User: How does this starting minibinder sit on the bacterial divalent-cation tolerance protein CutA?

Target: MEPVVLVLTTTGSEEQGINIAETLVERGQAACVNIVKKVRSIYRWKGEIWDDEEFLLVIKTRETCFAKVRETIRELHSYELPEVLCVPVSQADEKVQAWIVGATGGLPRKSESAAE

Starting design: NRELEKNRKKIKRLARRDFFLKMIEYLGGGKYRPIVKEADEFGAKQFVKAFDEIMAKYDRVLSEEESERVIAEIVERAMAKLKAKYAEILAQQ

The predicted pose of the binder on its target:
Amino acid sequence: MEPVVLVLTTTGSEEQGINIAETLVERGQAACVNIVKKVRSIYRWKGEIWDDEEFLLVIKTRETCFAKVRETIRELHSYELPEVLCVPVSQADEKVQAWIVGATGGLPRKSESAAE
Amino acid sequence: NRELEKNRKKIKRLARRDFFLKMIEYLGGGKYRPIVKEADEFGAKQFVKAFDEIMAKYDRVLSEEESERVIAEIVERAMAKLKAKYAEILAQQ
Repeated sequence: MEPVVLVLTTTGSEEQGINIAETLVERGQAACVNIVKKVRSIYRWKGEIWDDEEFLLVIKTRETCFAKVRETIRELHSYELPEVLCVPVSQADEKVQAWIVGATGGLPRKSESAAE
Repeated sequence: NRELEKNRKKIKRLARRDFFLKMIEYLGGGKYRPIVKEADEFGAKQFVKAFDEIMAKYDRVLSEEESERVIAEIVERAMAKLKAKYAEILAQQ
């Protein structure tokens, strides 16, 4: 069964997170997206330390979907350099894995089920 | 009712996507993260406010043509608020 991954990104607002999440699911690029509210982002930028509230997206998808997921995030994300990290799932309940694979099958136009 | 709720959710989804695409283009792709972060938060609030205000005028399922006009109106109202706040700031870049 195809490997599944979690893709992680953060957004500056909940509405932006919802926009990305809805688009990914609509396009069949993710089976599910969780939005974790009010994560605290501490980072250095242009020599200063910043402290922001953001929203973490946990995107459940097939490993082979990562490139398309990243393209969609880059298209919709308000930040110039959004964080997009891919975390492999070493083990998953097999029914959950089958659900993720089924929900994202054939991306973006994969349809070679009847090659004959 | 189920059809009214489905119609409103579809309108919100389509308007949200259009608004954020336009906002990103307007902000120049996030050149200065703290300003873009603030603008994202402000824009999100203006989008929700515009949606609520405009959709309050309708207590019925909108036709496809009506939905397209309402989506454009929501996006235009929210973008106008964003531009009013950030035009001078961005021009000083």

Expert: It uses two helices and their connecting loop. On the first helix, Arg13, Arg16 and Arg17 form salt bridges with target glutamates. The loop and second helix reach target Trp45, Trp50 and the stretch from Ser78 to Glu80. All structures and binding effects here are computed, and would need checking by experiment.

User: With that as the reference, what does Tyr32Gln + Arg33Pro do?

Expert: Loop residue Tyr32 rests on target Trp45 and Trp50, while Arg33, opening the second helix, contacts target Tyr43, Tyr79 and Glu54. Predicted affinity decreases. No reliable pose emerges, so lost aromatic packing and charge pairing are only possible causes.

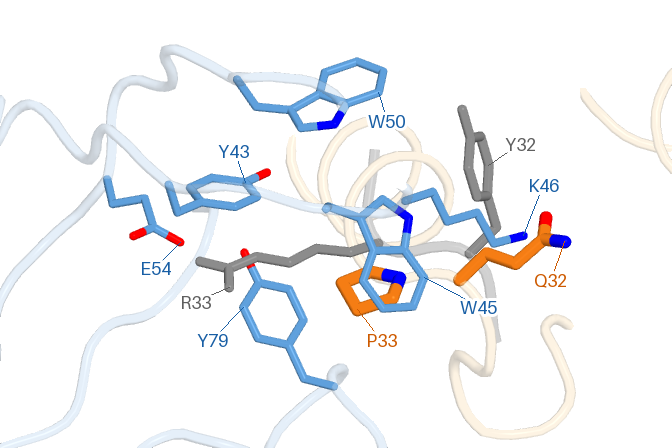
Tyr32Gln + Arg33Pro near target Trp45, Trp50 and Tyr79, with old side chains gray, new ones orange and target residues blue. Here and below, any dashes link polar atoms that lie close in one sampled model; the text follows the consensus of the predictions, so the two can differ.

User: What about Ile24Lys?

Expert: Ile24, on the first helix, lies against target Leu76, His77 and Ser78. Computed binding goes up sharply, making this variant the reference. Lysine still touches target His77 and hydrogen-bonds to its backbone and that of Arg74. A target helix ends there, and its exposed carbonyls probably suit a positive amine.

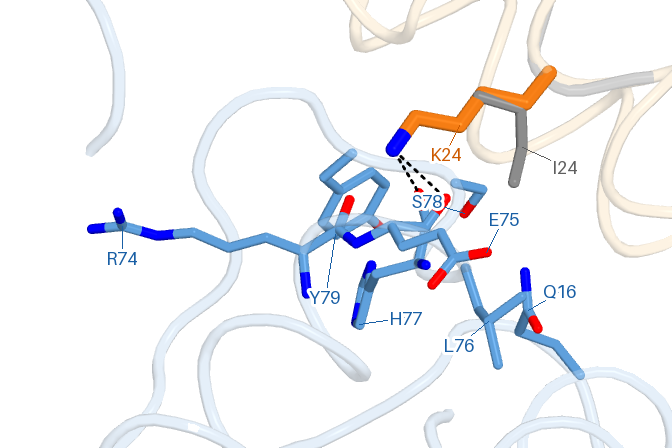
Ile24Lys beside target Arg74, Leu76 and His77.

User: And Arg16His?

Expert: Arg16 forms salt bridges with target Glu15 and Glu22 and leans on Ile18 and Asn19. The change is predicted to diminish binding greatly. The pose is uncertain, but histidine is probably too short and too weakly charged to bridge both glutamates.

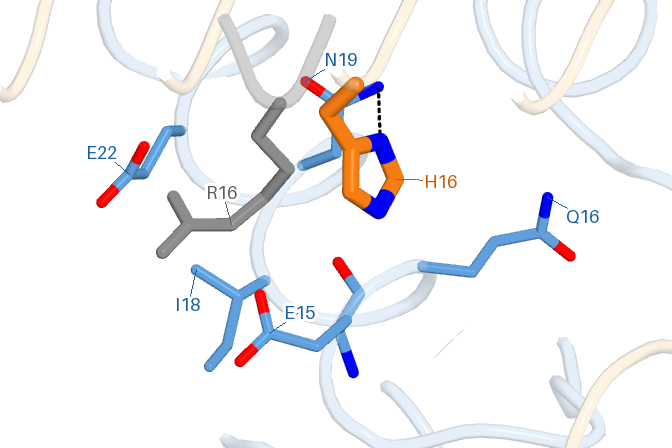
Arg16His beside target Glu15, Asn19 and Glu22.

User: How does Arg16Ser compare?

Expert: It replaces the same bridging arginine, and predicted affinity again decreases steeply. Serine only grazes target Glu15 and Asn19. Binder Lys24 and Asp40 gain packing against target Ser78, apparently too little to offset the missing salt bridges.

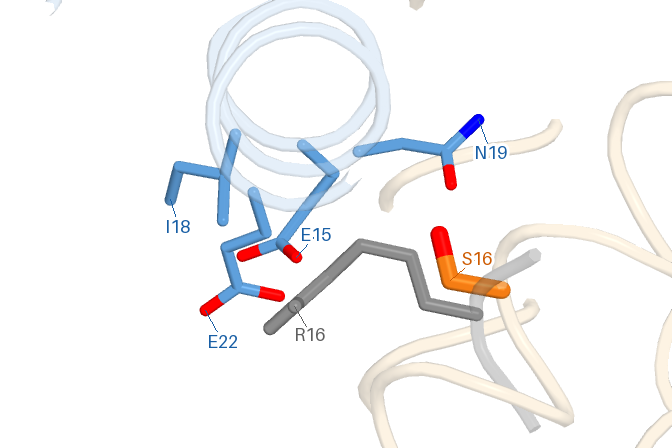
Arg16Ser with target Glu15, Ile18, Asn19 and Glu22.

User: What happens with Lys31Tyr + Val36Gln?

Expert: Lys31, in the loop, touches target Glu80, and Val36, on the second helix, meets target Ser78 and Tyr79. The pair is predicted to be harmless, but brings no clear gain and is not kept. Tyr31 only brushes target Glu80, while Gln36 hydrogen-bonds to that residue's backbone and stays against Tyr79. Gains and losses may cancel.

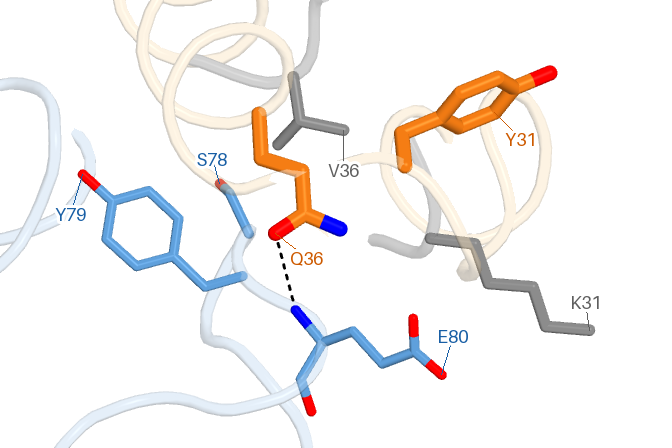
Lys31Tyr + Val36Gln near target Ser78, Tyr79 and Glu80.

User: And Arg13Asn + Lys24Trp?

Expert: Arg13 touches target Glu22 and pairs with Glu26, while Lys24 bonds to the target backbone. Computed binding goes far down, with no dependable pose. Tryptophan probably cannot reproduce lysine's bonds, though either change could contribute.

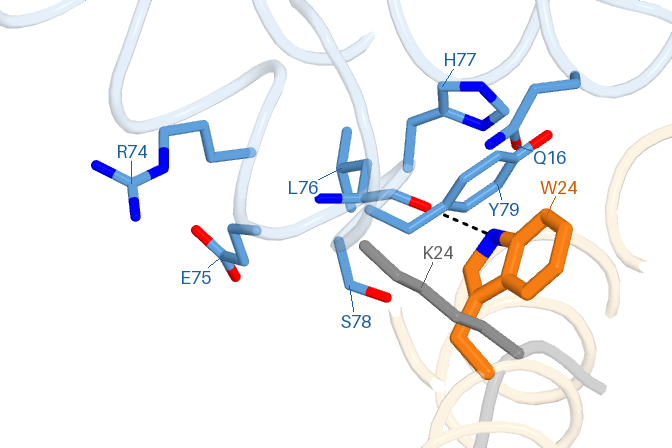
Lys24Trp beside target Arg74, Leu76 and His77.

User: What does Gly29Pro + Tyr32Pro do?

Expert: In the reference's loop, Gly29 only skims target Ser78 to Glu80, and Tyr32 no longer holds a consistent contact. Predicted affinity increases, and both changes carry forward. Pro32 sits against target Trp45, Pro29 grazes target Glu80, and binder Asp40 gains packing on target Ser78. The prolines may stiffen the loop in a useful shape, but their effects cannot be separated.

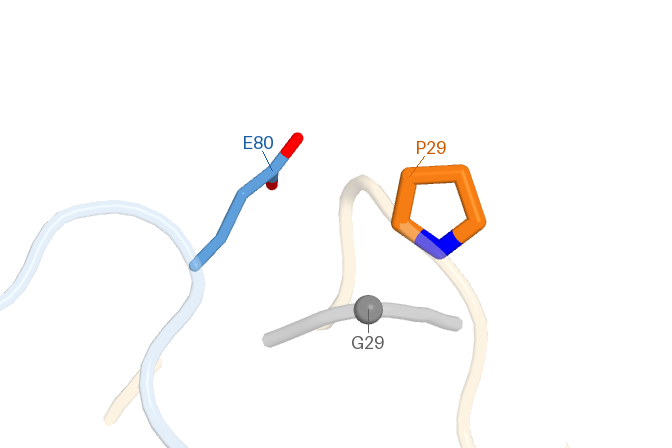
Gly29Pro near target Glu80, with the old binder overlaid on the new pose.

User: How about Lys31Val + Ala44Gly?

Expert: Lys31 now has no stable target partner, and Ala44, on the second helix, touches target Glu15. The pair is predicted to boost binding and joins the reference. Val31 also lacks a partner, Gly44 hardly reaches target Glu15, and binder Asp40 trades a bond to target Ser13 and packing on Ser78 for contact with Gln16. These contacts do not readily explain the gain.

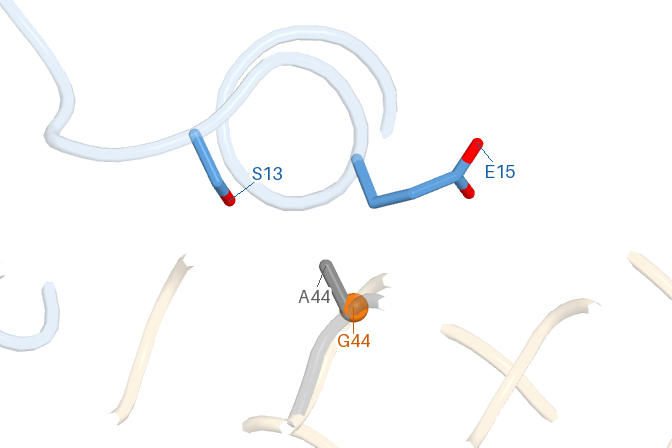
Ala44Gly beside target Ser13 and Glu15.

User: And Arg33Met + Pro34Lys?

Expert: Arg33 now rests on target Tyr79, and neighboring Pro34 on target Trp45 and Trp50. Computed binding goes down. Met33 moves to target Tyr43 and Trp45, while Lys34 keeps only Trp50. The altered aromatic packing may outweigh a new salt bridge from binder Lys37 to target Asp52.

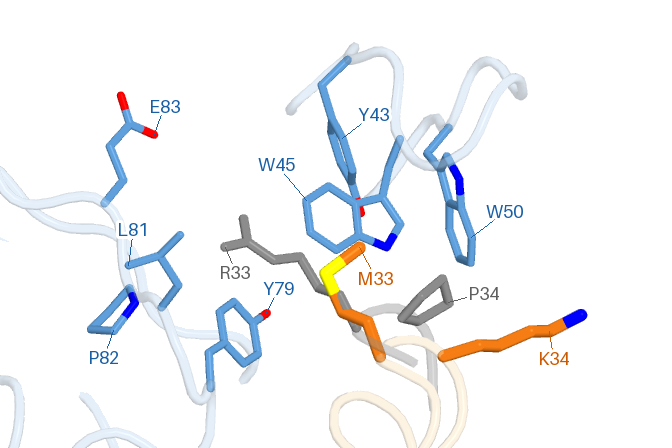
Arg33Met + Pro34Lys among target Tyr43, Trp45, Trp50 and Tyr79.

User: What about Arg33Trp alone?

Expert: Replacing the arginine that lies on target Tyr79 is predicted to be harmful. Tryptophan keeps that contact and adds target Tyr43, so lost packing is no explanation. The positive charge may matter near this acidic surface.

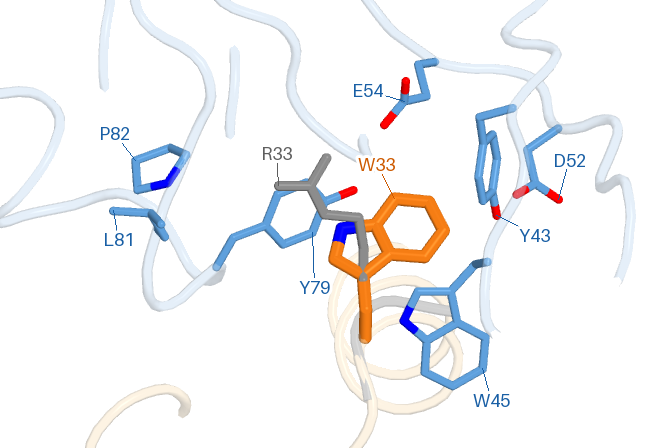
Arg33Trp near target Tyr43, Glu54 and Tyr79.

User: What does Arg13His do?

Expert: Arg13 contacts target Glu22 and forms a salt bridge with Glu26. Predicted affinity is about unchanged, and the reference stays. Histidine hydrogen-bonds to both glutamates and nestles against them and target Thr23, plausibly making up for the salt bridge.

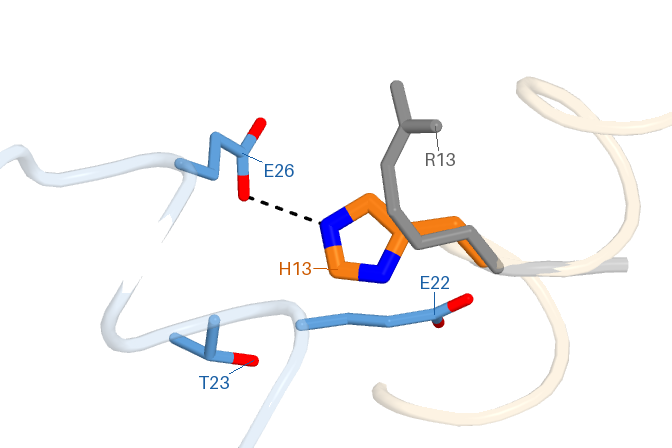
Arg13His beside target Glu22, Thr23 and Glu26.

User: And Arg16Leu + Lys24Ala?

Expert: Arg16 bridges target Glu15 and Glu22, and Lys24 now bonds to the backbone of target Arg74, Glu75 and His77. Predicted affinity decreases sharply. Leu16 retains packing on target Ile18 and Asn19 without the salt bridges, and Ala24 makes no lasting contact. Losing both sets of polar interactions is the likely cause.

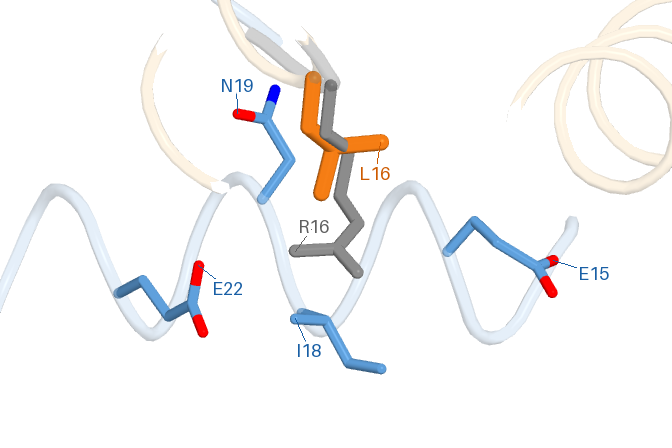
Arg16Leu with target Glu15, Ile18, Asn19 and Glu22.

User: How does Leu21Lys + Pro34Lys fare?

Expert: Leu21, on the first helix, meets target Leu76, while Pro34 lies against target Trp45 and Trp50. The variant is predicted to diminish binding. Lys21 loses its hold on the target, and Lys34 touches only Trp50. Either loss of nonpolar contact could be responsible.

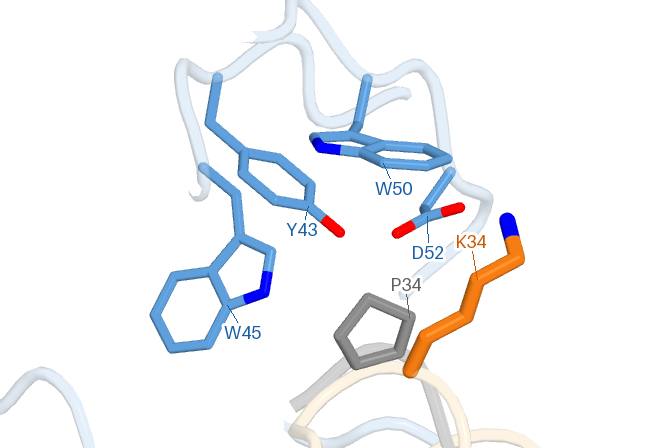
Pro34Lys near target Trp45 and Trp50.

User: What about Phe47Ala?

Expert: Phe47, on the second helix, makes only glancing contact with target Glu15. Computed binding goes down steeply, and the pose becomes unreliable. So slight a contact cannot explain this; the ring may instead support the binder's own fold.

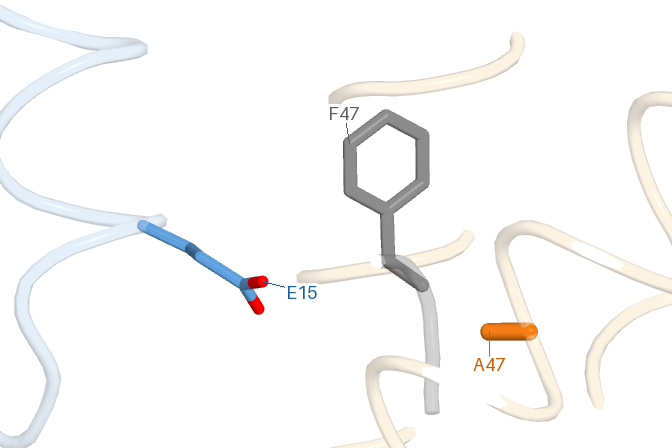
Phe47Ala near target Glu15.

User: And Arg33Ile + Lys37Val?

Expert: Arg33 touches target Tyr79. Lys37, a turn along the helix, lies against target Gly12, Asp52 and Tyr79 and bonds to the Glu53 backbone. The pair is predicted to be very harmful. Ile33 shifts to target Tyr43 and Trp45, Val37 keeps only Asp52 and Tyr79, and binder Asp40 loses its bond to target Ser78 while gaining others. The short, branched replacements probably lack the reach and charge this patch favors.

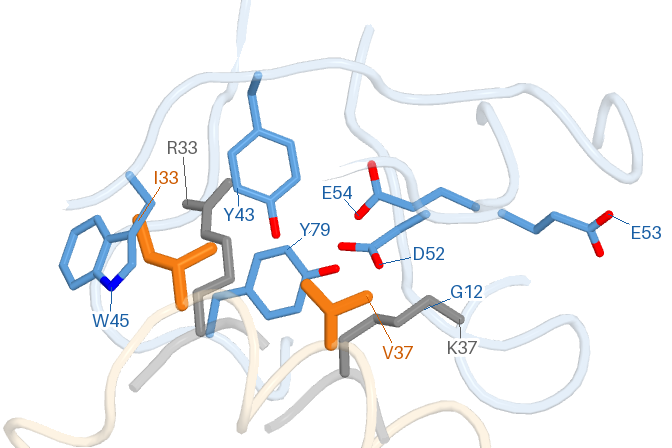
Arg33Ile + Lys37Val among target Gly12, Asp52, Glu53 and Tyr79.

User: What does Pro32Ser + Arg33Pro do?

Expert: Pro32 rests on target Trp45, and Arg33 on target Tyr79. Predicted affinity decreases. Ser32 has no consistent contact, and Pro33 takes over Trp45 but leaves Tyr79. A looser loop or the missing arginine may account for it.

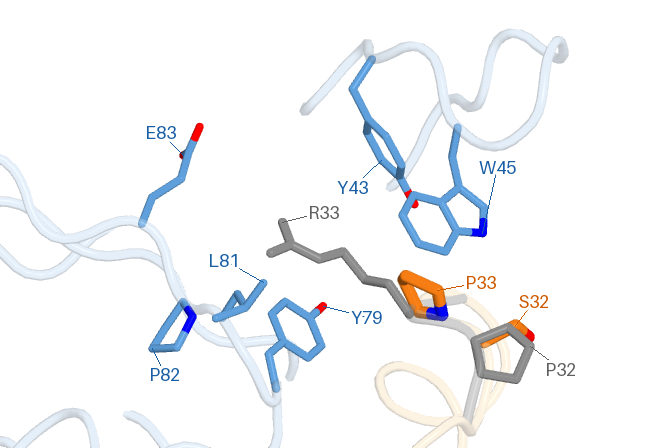
Pro32Ser + Arg33Pro near target Trp45 and Tyr79.

User: Which design comes out best overall?

Expert: The reference carrying Ile24Lys + Gly29Pro + Lys31Val + Tyr32Pro + Ala44Gly, which has a confidently modelled interface and far higher predicted affinity than the start.

Final design: NRELEKNRKKIKRLARRDFFLKMKEYLGPGVPRPIVKEADEFGGKQFVKAFDEIMAKYDRVLSEEESERVIAEIVERAMAKLKAKYAEILAQQ

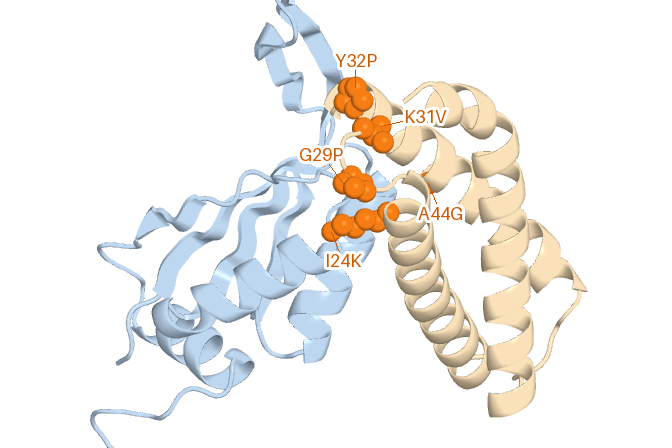
The final complex, with the target pale blue, the binder pale orange and side chains that differ from the start as orange spheres.

User: What does this target want from a binder?

Expert: The predictions favor long, positive side chains: Arg16 between target Glu15 and Glu22, Lys24 at the backbone of target Arg74, Glu75 and His77, and Arg33, probably with Lys37, beside target Tyr79. Binder position 13 is more tolerant, accepting histidine.

They also favor nonpolar contact, with Leu21 on target Leu76 and Pro32 and Pro34 by the target tryptophans, although that evidence comes from paired changes. They argue against shortening or neutralizing binder positions 16 and 24, putting hydrophobic residues or proline at 33, and trimming Phe47, even though it scarcely meets the target.